# Mutating a minibinder against a bacterial MIP18 family-like protein

The target, a bacterial MIP18 family-like domain-containing protein (possibly one domain of it): MRTELNEVEKRVVEELKKVKDPETGSDIVSLGLVYGMTIEGSYAEIWVSFARRLNVCPFCKAIGWTMIDKITRDIVARLEAMGFRRIKVVESINPSIAYYGGEEEG

The starting design, a 77-residue minibinder: GKSPKEKVKEIFSKNPEAFEKRFKKSRFLKAAGVETEEEFIEFLEKMYESYLKMFGGDEEKAEEELLDYVEDMSEIQ

Co-folded model of the target and the binder:
Amino acid sequence: MRTELNEVEKRVVEELKKVKDPETGSDIVSLGLVYGMTIEGSYAEIWVSFARRLNVCPFCKAIGWTMIDKITRDIVARLEAMGFRRIKVVESINPSIAYYGGEEEG
Amino acid sequence: GKSPKEKVKEIFSKNPEAFEKRFKKSRFLKAAGVETEEEFIEFLEKMYESYLKMFGGDEEKAEEELLDYVEDMSEIQ
């Protein structure tokens, strides 16, 4: 079946389009907050551009952190509901920065 | 005043090869249903409108942010 990975990727994007940014009301895909993803079996890694958003508005650091947390939790909950068992949400331009799944869960 | 679509087309025309190379490599955008140049322009138009709201209507900042997005996407492997 040649569609296995492509179909999973399409379903992930459909779920990400349901995640809204509370300040603009637009979904995170339309806002360009998601730069990419890596999907392997039950592993999903979502690449997000949160660092640039925080640099644009200094007053948004406190509000932006809350927004980042809300968006990240929504992404994770949706991917868990799809059946993913290992989930990471990382900064697209510096993947050593993890918003979820990279903070030594142990 | 020009429409957001016309402004996006101007930005896109400045870097058409970078868009095409990166657009073809973006499995994420293809999975999102963005496969044609027209679909990509519409995608960027929505993004530009959101940036305008974030910057209180400052068109220069919204255009710079959109250009930065395009450049970042062209550099992501």
């Amino acid at each position: 079946m040649r569609t296995e990975l492509n179909e999973v990727e399409k379903r992930v994007v459909e779920e990400l389009k349901k995640v809204k940014d509370p300040e603009t009301g637009s979904d995170i895909v339309s806002l360009g907050l998601v730069y990419g993803m890596t999907i392997e079996g039950s592993y999903a890694e979502i690449w997000v551009s949160f660092a640039r958003r925080l640099n644009v508005c200094p007053f948004c650091k406190a509000i932006g952190w809350t927004m980042i947390d809300k968006i990240t939790r929504d992404i994770v909950a949706r991917l868990e509901a799809m059946g993913f068992r290992r989930i990471k949400v990382v900064e697209s331009i510096n993947p050593s920065i993890a918003y979820y799944g990279g903070e030594e869960e142990g | 005043g020009k429409s957001p679509k016309e402004k996006v087309k101007e930005i896109f025309s400045k870097n058409p090869e970078a868009f095409e190379k990166r657009f073809k490599k973006s499995r994420f955008l293809k999975a999102a249903g963005v496969e044609t140049e027209e679909e990509f322009i519409e995608f960027l138009e929505k993004m530009y409108e959101s940036y305008l709201k974030m910057f209180g209507g400052d068109e220069e900042k919204a255009e710079e942010e959109l250009l930065d997005y395009v450049e970042d996407m062209s550099e992501i492997q």

Three binder helices covered the site. Helix 3 lay against the target helix carrying Glu9, Lys10, Val13 and Lys17, and reached a hydrophobic patch that included Val29, Val34 and Met37. Helix 4 ran across the target's Val29 to Gly32 and on to Arg53 and Val56. Helix 5 faced the target's Tyr35, on a strand, and its Arg52.

Every structure described here, and every gain, loss or lack of change, is a computational estimate rather than a measurement. Each variant was built on the best design so far, called the reference, and compared with it.

## Met47Phe

In binder helix 4, Met47 packed against the target's Leu31 and Gly32. Replacing it with phenylalanine was computed to be unfavorable, and methionine stayed. The ring reached the same two residues, but the binder's Phe55 lost contact with the target's Val56. A rigid ring may fit here less easily than a flexible chain, shifting the end of the helix.

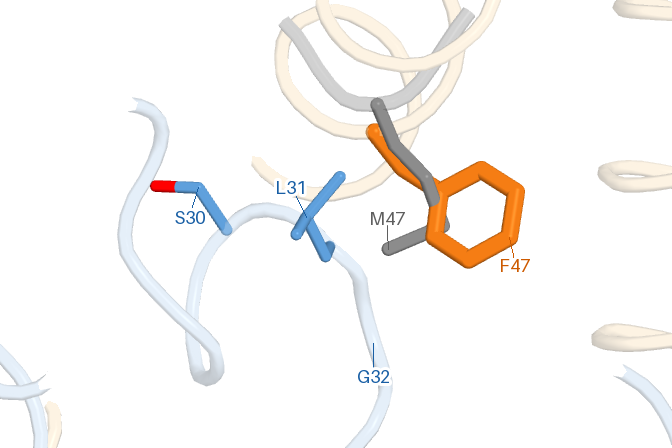
Met47Phe beside the target's Ser30, Leu31 and Gly32, with the old side chain in gray, the new one in orange and target residues in blue. In every panel, a dashed line is a polar contact in that particular model; the text counts only contacts that most of the models share.

## Phe55Val

Farther along helix 4, Phe55 rested on the target's Val56. Phe55Val was predicted to be tolerated, with no real gain, so the reference stood. Valine kept the contact, and the binder's Met54 picked up the target's Val56 and Cys57. A smaller hydrophobic side chain seems sufficient here, perhaps because its neighbor can share the work.

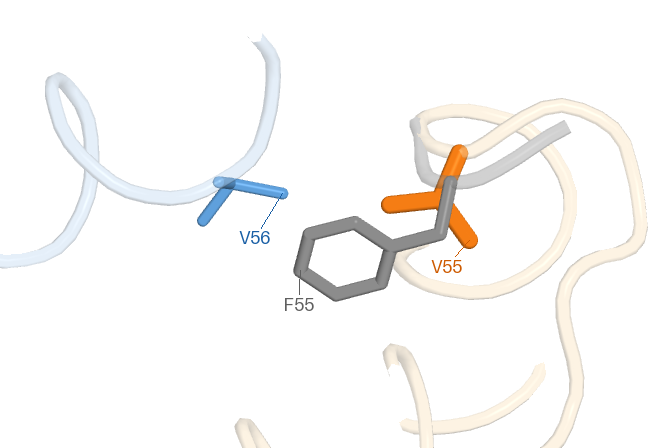
Phe55Val with the target's Val56.

## Tyr51Glu and Asp68Thr

The binder's Tyr51 hydrogen-bonded to the backbone of the target's Leu31, while Asp68, in helix 5, made a backbone hydrogen bond with the target's Arg52. Mutating both was predicted to be severely damaging, and the pair was dropped. The binder could no longer be placed reliably on the target. Glutamate cannot donate a hydrogen bond as tyrosine does, and threonine is a poor helix former, but the two effects could not be separated.

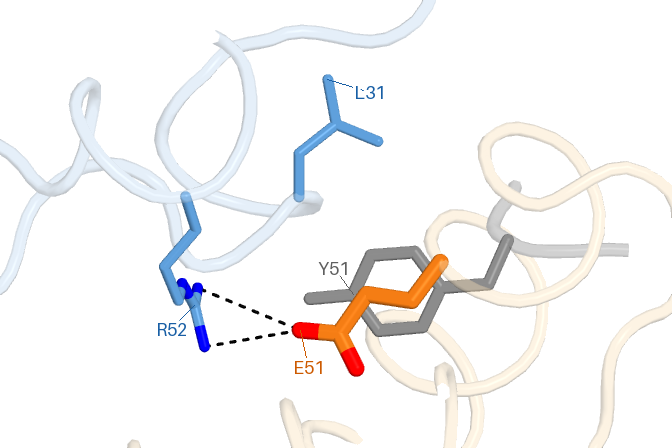
Tyr51Glu, shown with the target's Leu31 and Arg52.

## Phe28Glu and Asp72Val

From binder helix 3, Phe28 reached the target's Val13, Val29, Val34, Gly36 and Met37. In helix 5, Asp72 packed on and hydrogen-bonded to the target's Tyr35 and formed a salt bridge with its Arg52. This double variant was computed to be strongly unfavorable and was set aside. No convincing bound arrangement emerged. Putting a charge into a hydrophobic patch is a plausible cause, although the valine may have contributed.

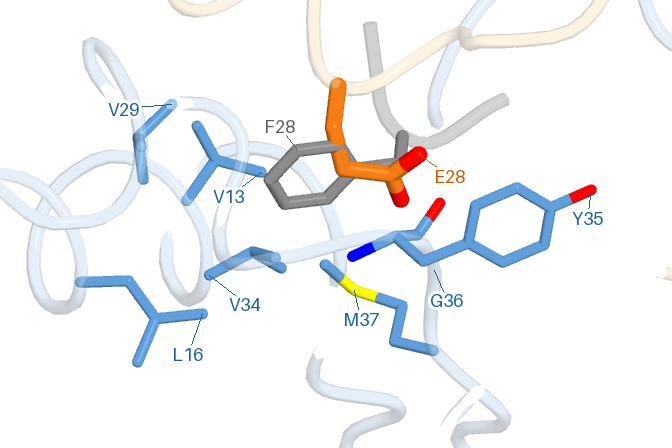
Phe28Glu among target residues including Val13, Val29, Val34 and Met37.

## Asp68Trp

This variant changed only the binder's Asp68, with its backbone hydrogen bond to the target's Arg52. Tryptophan was predicted to be advantageous, and the variant became the reference. The indole packed against Arg52, while the binder's Asp72 lost its salt bridge to that residue. Arginine's flat, charged end and long stem both pair well with aromatic rings, which may have outweighed the lost polar contacts.

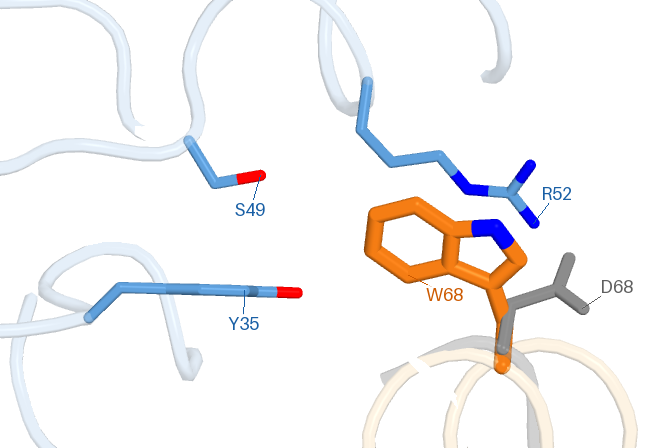
Asp68Trp near the target's Tyr35, Ser49 and Arg52.

## Ala32Val and Phe43Val

In the new reference, Ala32 of helix 3 only grazed the target's Val13 and Lys17, and Phe43 of helix 4 packed on its Val29. Valine at both positions was predicted to be highly damaging, so neither was kept. The model gave no trustworthy placement of the binder. Added bulk at position 32, a cavity at position 43 or valine's weak preference for helices could each be responsible.

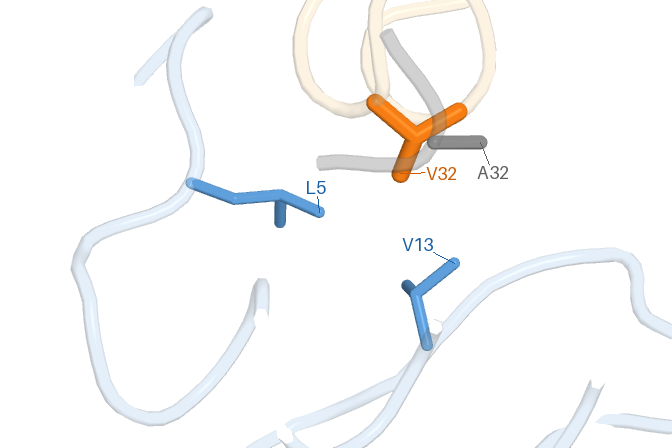
Ala32Val, shown with the target's Leu5 and Val13.

## Ile76Leu

Near the binder's C-terminus, Ile76 packed on the target's Tyr35. The swap to leucine was computed to be neutral and was not adopted. Leucine left Tyr35 and just brushed the target's Ser92. Meanwhile, the binder's Ala31 gained packing on the target's Val13, and its Glu65 on Arg52 and Val56. Either those gains compensated, or this peripheral contact mattered little.

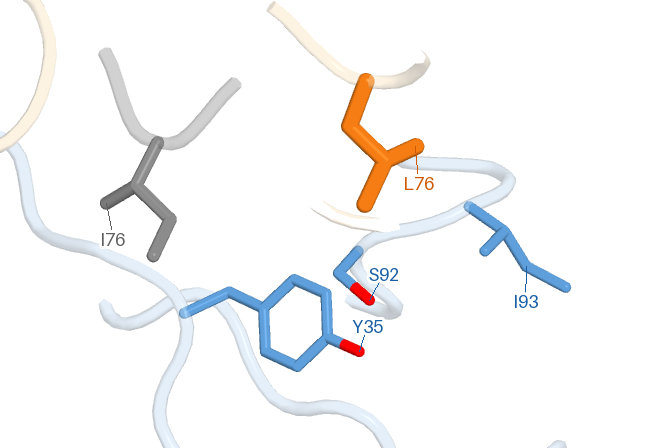
Ile76Leu near the target's Tyr35, Ser92 and Ile93, with the old binder overlaid on the new pose.

## Asp72Leu

The binder's Asp72 still packed against the target's Tyr35 and hydrogen-bonded to it. Leucine in its place was predicted to be tolerated, leaving the reference unchanged. It gave up the hydrogen bond but packed on both Tyr35 and the target's Ile93, and the binder's Ala31 and Glu65 gained the same contacts as in the previous variant. Hydrophobic packing apparently made a fair trade for the polar interaction.

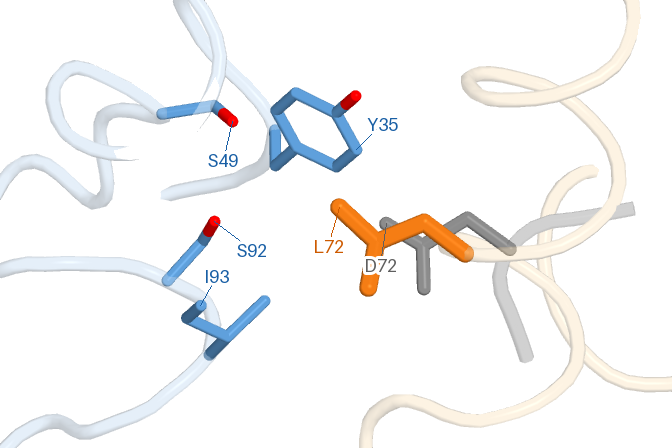
Asp72Leu with the target's Tyr35, Ser49, Ser92 and Ile93.

## Tyr69Trp

Tyr69, also in binder helix 5, lay against the target's Tyr35. Enlarging it to tryptophan was computed to make little difference, and tyrosine was retained. The new ring packed on Tyr35 and the target's Gly32, and hydrogen-bonded to the Gly32 backbone. The site seems to accept either aromatic residue, and the added contacts brought no clear benefit.

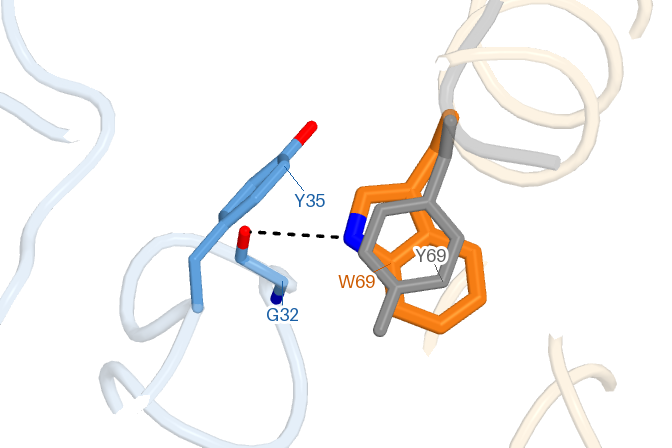
Tyr69Trp beside the target's Gly32 and Tyr35.

## Arg22Trp

Arg22, in binder helix 2, made only glancing contact with the target's Tyr35. Its mutation to tryptophan was computed to be favorable and was carried forward with Trp68.

Trp22 had no consistent contact with the target, so direct binding does not explain the result. Elsewhere, the binder's Ala32 regained a backbone hydrogen bond with the target's Lys17, Ser50 packed on the target's Ser30, and Tyr69 hydrogen-bonded to the target's Val34 backbone. The binder's Phe28 and Met47 lost contact with the target's Gly36 and Gly32, respectively. Tryptophan may have altered how the binder's own helices settled together.

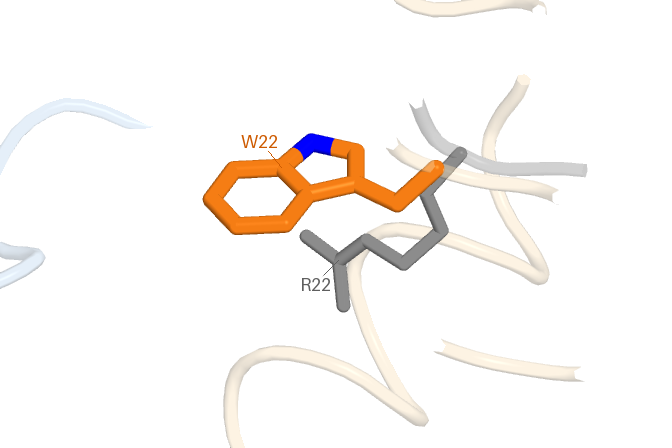
Arg22Trp with the old binder overlaid on the new pose and no target residue close enough to draw.

## Ser50Asn and Asp72Ile

In helix 4, the binder's Ser50 hydrogen-bonded to the target's Ser26 and packed on its Ser30 and Leu31. The binder's Asp72 retained its hydrogen bond and packing with the target's Tyr35. Together, the two mutations were computed to be unfavorable, and both were discarded. Asn50 hydrogen-bonded to Ser26 and Ser30 and packed on Ser26 and Leu31, while Ile72 kept only the packing on Tyr35. This variant alone could not show which mutation was costly.

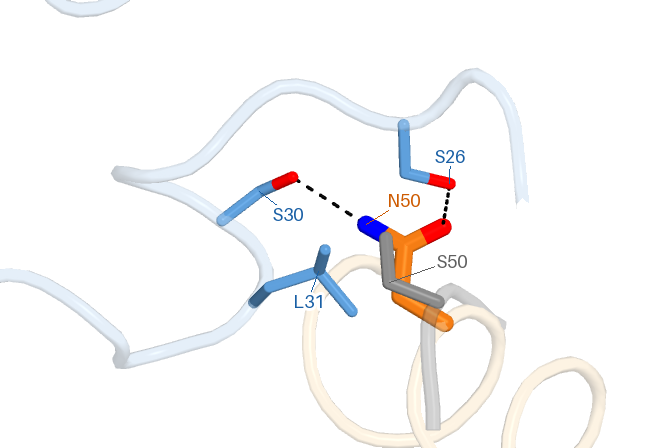
Ser50Asn, from the variant with Asp72Ile, beside the target's Ser26, Ser30 and Leu31.

## Ser50Asn

Here the only residue changed was the binder's Ser50, next to the target's Ser26, Ser30 and Leu31. On its own, asparagine was predicted to be very damaging, so serine remained. Asn50 again hydrogen-bonded to both target serines, and the binder's Ala31 gained packing on the target's Val13. These contacts do not account for the loss. Asparagine is larger and less comfortable in a helix, and may suit this close approach poorly despite the extra hydrogen bond.

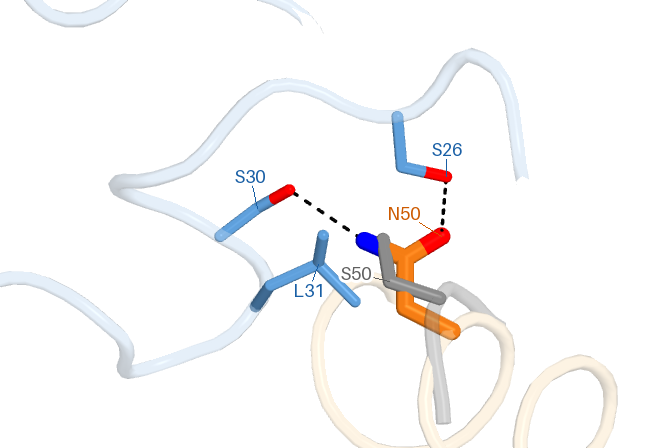
Ser50Asn as a single mutation, with the target's Ser26, Ser30 and Leu31.

## Ser50Asn and Trp68Ala

This variant combined the same mutation of the binder's Ser50, near the target's Ser26, with removal of the Trp68 ring from the target's Arg52. The combination was computed to be unfavorable, though less so than Ser50Asn alone, and was not kept.

Asn50 hydrogen-bonded to Ser26 and the Ser30 backbone, and Ala68 scarcely reached Arg52. The binder's Phe28 and Met47 gained some packing, but the Ala32 hydrogen bond to the target's Lys17 disappeared, as did packing of Met47 on the target's Ser30 and Tyr51 on its Leu31. Why the loss was milder is unclear, but every variant containing Asn50 fell behind.

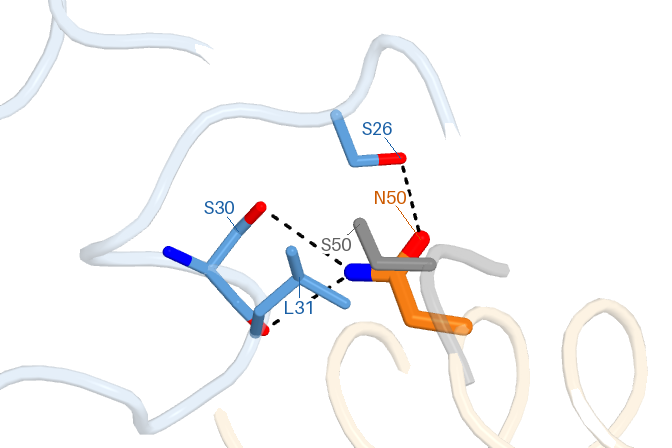
Ser50Asn, from the variant with Trp68Ala, near the target's Ser26, Ser30 and Leu31.

## Tyr51Leu

The binder's Tyr51 packed on the target's Leu31 and hydrogen-bonded to its backbone. Leucine was predicted to be damaging here, and the reference held. It made only faint contact with the target's Leu31 and Arg53. Tyrosine's reach and hydroxyl probably both count, a reading consistent with the earlier variant containing Tyr51Glu.

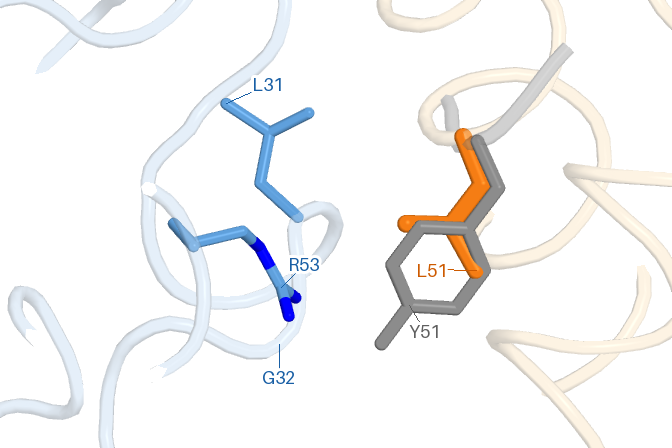
Tyr51Leu with the target's Leu31, Gly32 and Arg53.

## Met73Ser

In binder helix 5, Met73 packed against the target's Tyr35. Shortening it to serine was computed to be unfavorable, so methionine stayed. Serine hardly reached the ring. The likely cost was the loss of a long nonpolar side chain, whose sulfur also pairs well with aromatic surfaces.

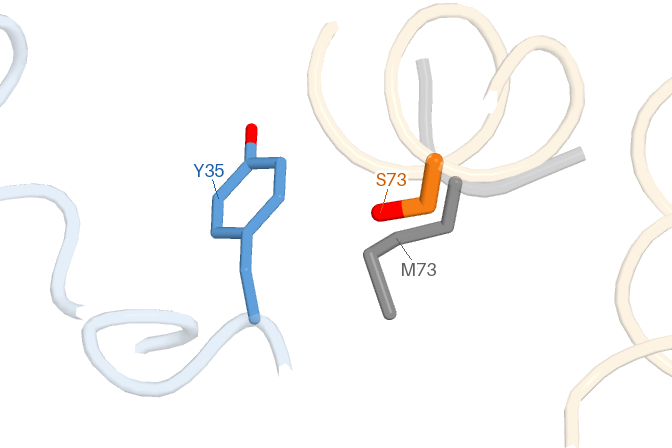
Met73Ser next to the target's Tyr35.

## Phe43Trp

The binder's Phe43 sat against the target's Val29. Phe43Trp was predicted to be severely damaging and was rejected. Tryptophan still packed on Val29, so the contacts offer little explanation. Together with the earlier variant containing Phe43Val, this suggests a space sized for phenylalanine, although valine was never tested alone.

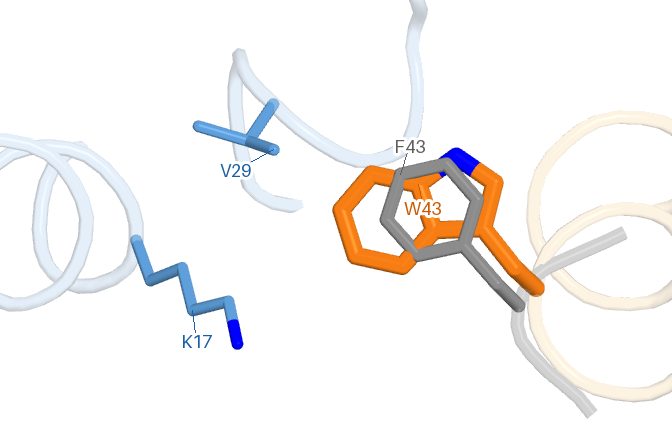
Phe43Trp near the target's Lys17 and Val29.

## Ala31Leu and Glu75Ala

In helix 3, the binder's Ala31 packed on the target's Glu9 and Lys10. Glu75, in helix 5, had no lasting contact with the target. The pair of mutations was predicted to be advantageous and gave a new reference.

The binder's Leu31 touched the same two residues, and Ala75 stayed clear of the target. The binder's Ser50 lost its packing on the target's Ser30, and Tyr69 its hydrogen bond to the target's Val34. Leucine may cover the nonpolar stems of Glu9 and Lys10 more fully, and alanine may steady its helix, but neither can be credited separately.

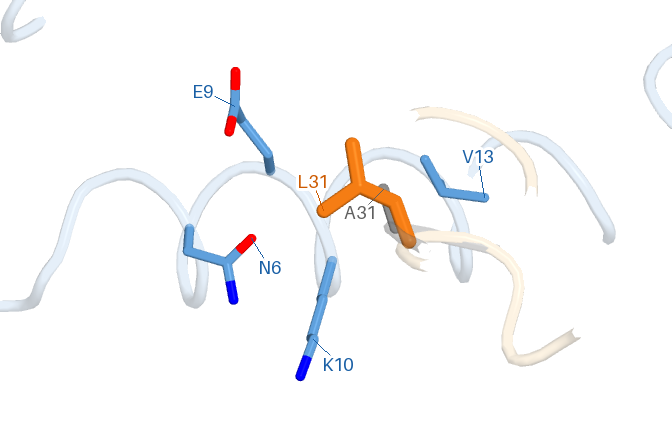
Ala31Leu beside the target's Asn6, Glu9, Lys10 and Val13.

## The final design

The best design carried Arg22Trp, Ala31Leu, Asp68Trp and Glu75Ala. It was computed to be far more favorable than the start, with a confidently predicted interface.

Its sequence: GKSPKEKVKEIFSKNPEAFEKWFKKSRFLKLAGVETEEEFIEFLEKMYESYLKMFGGDEEKAEEELLWYVEDMSAIQ

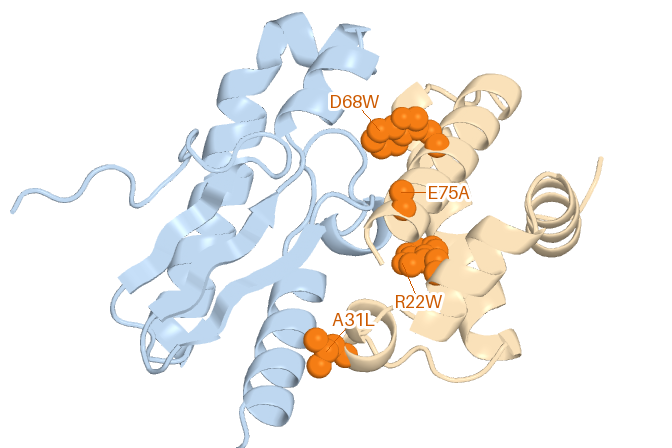
The final complex, with the target in pale blue, the binder in pale orange and side chains that differ from the start as orange spheres.

## What this target wants from a binder

The predictions favor a hydrophobic center, with binder Phe28 against the target's Val13, Val29, Val34 and Met37, and Phe43 on its Val29. Along the target's Ser26 to Leu31, they favor flexible Met47, small Ser50 and a Tyr51 that reaches the backbone. The target's Tyr35 appears to want a long nonpolar residue at binder position 73 and accepts tyrosine or tryptophan at 69, while its Arg52 was better served by tryptophan than aspartate at 68.

At the rim, the final model had salt bridges from binder Arg27, Lys46 and Glu65 to the target's Glu9, Asp27 and Arg52, respectively, though none was tested by mutation. Binder positions 55, 72 and 76 each tolerated an aliphatic substitute. Trp22 is worth keeping despite lying off the interface, as are Leu31 and Ala75 as a pair.

The predictions argue against larger rings at binder positions 43 and 47, asparagine at 50, and shorter side chains at 51 and 73. Charge at 28 is also suspect, though it was tried only in combination. Extra hydrogen bonds did not by themselves improve a design, and side chains that fit the available space seemed to matter more.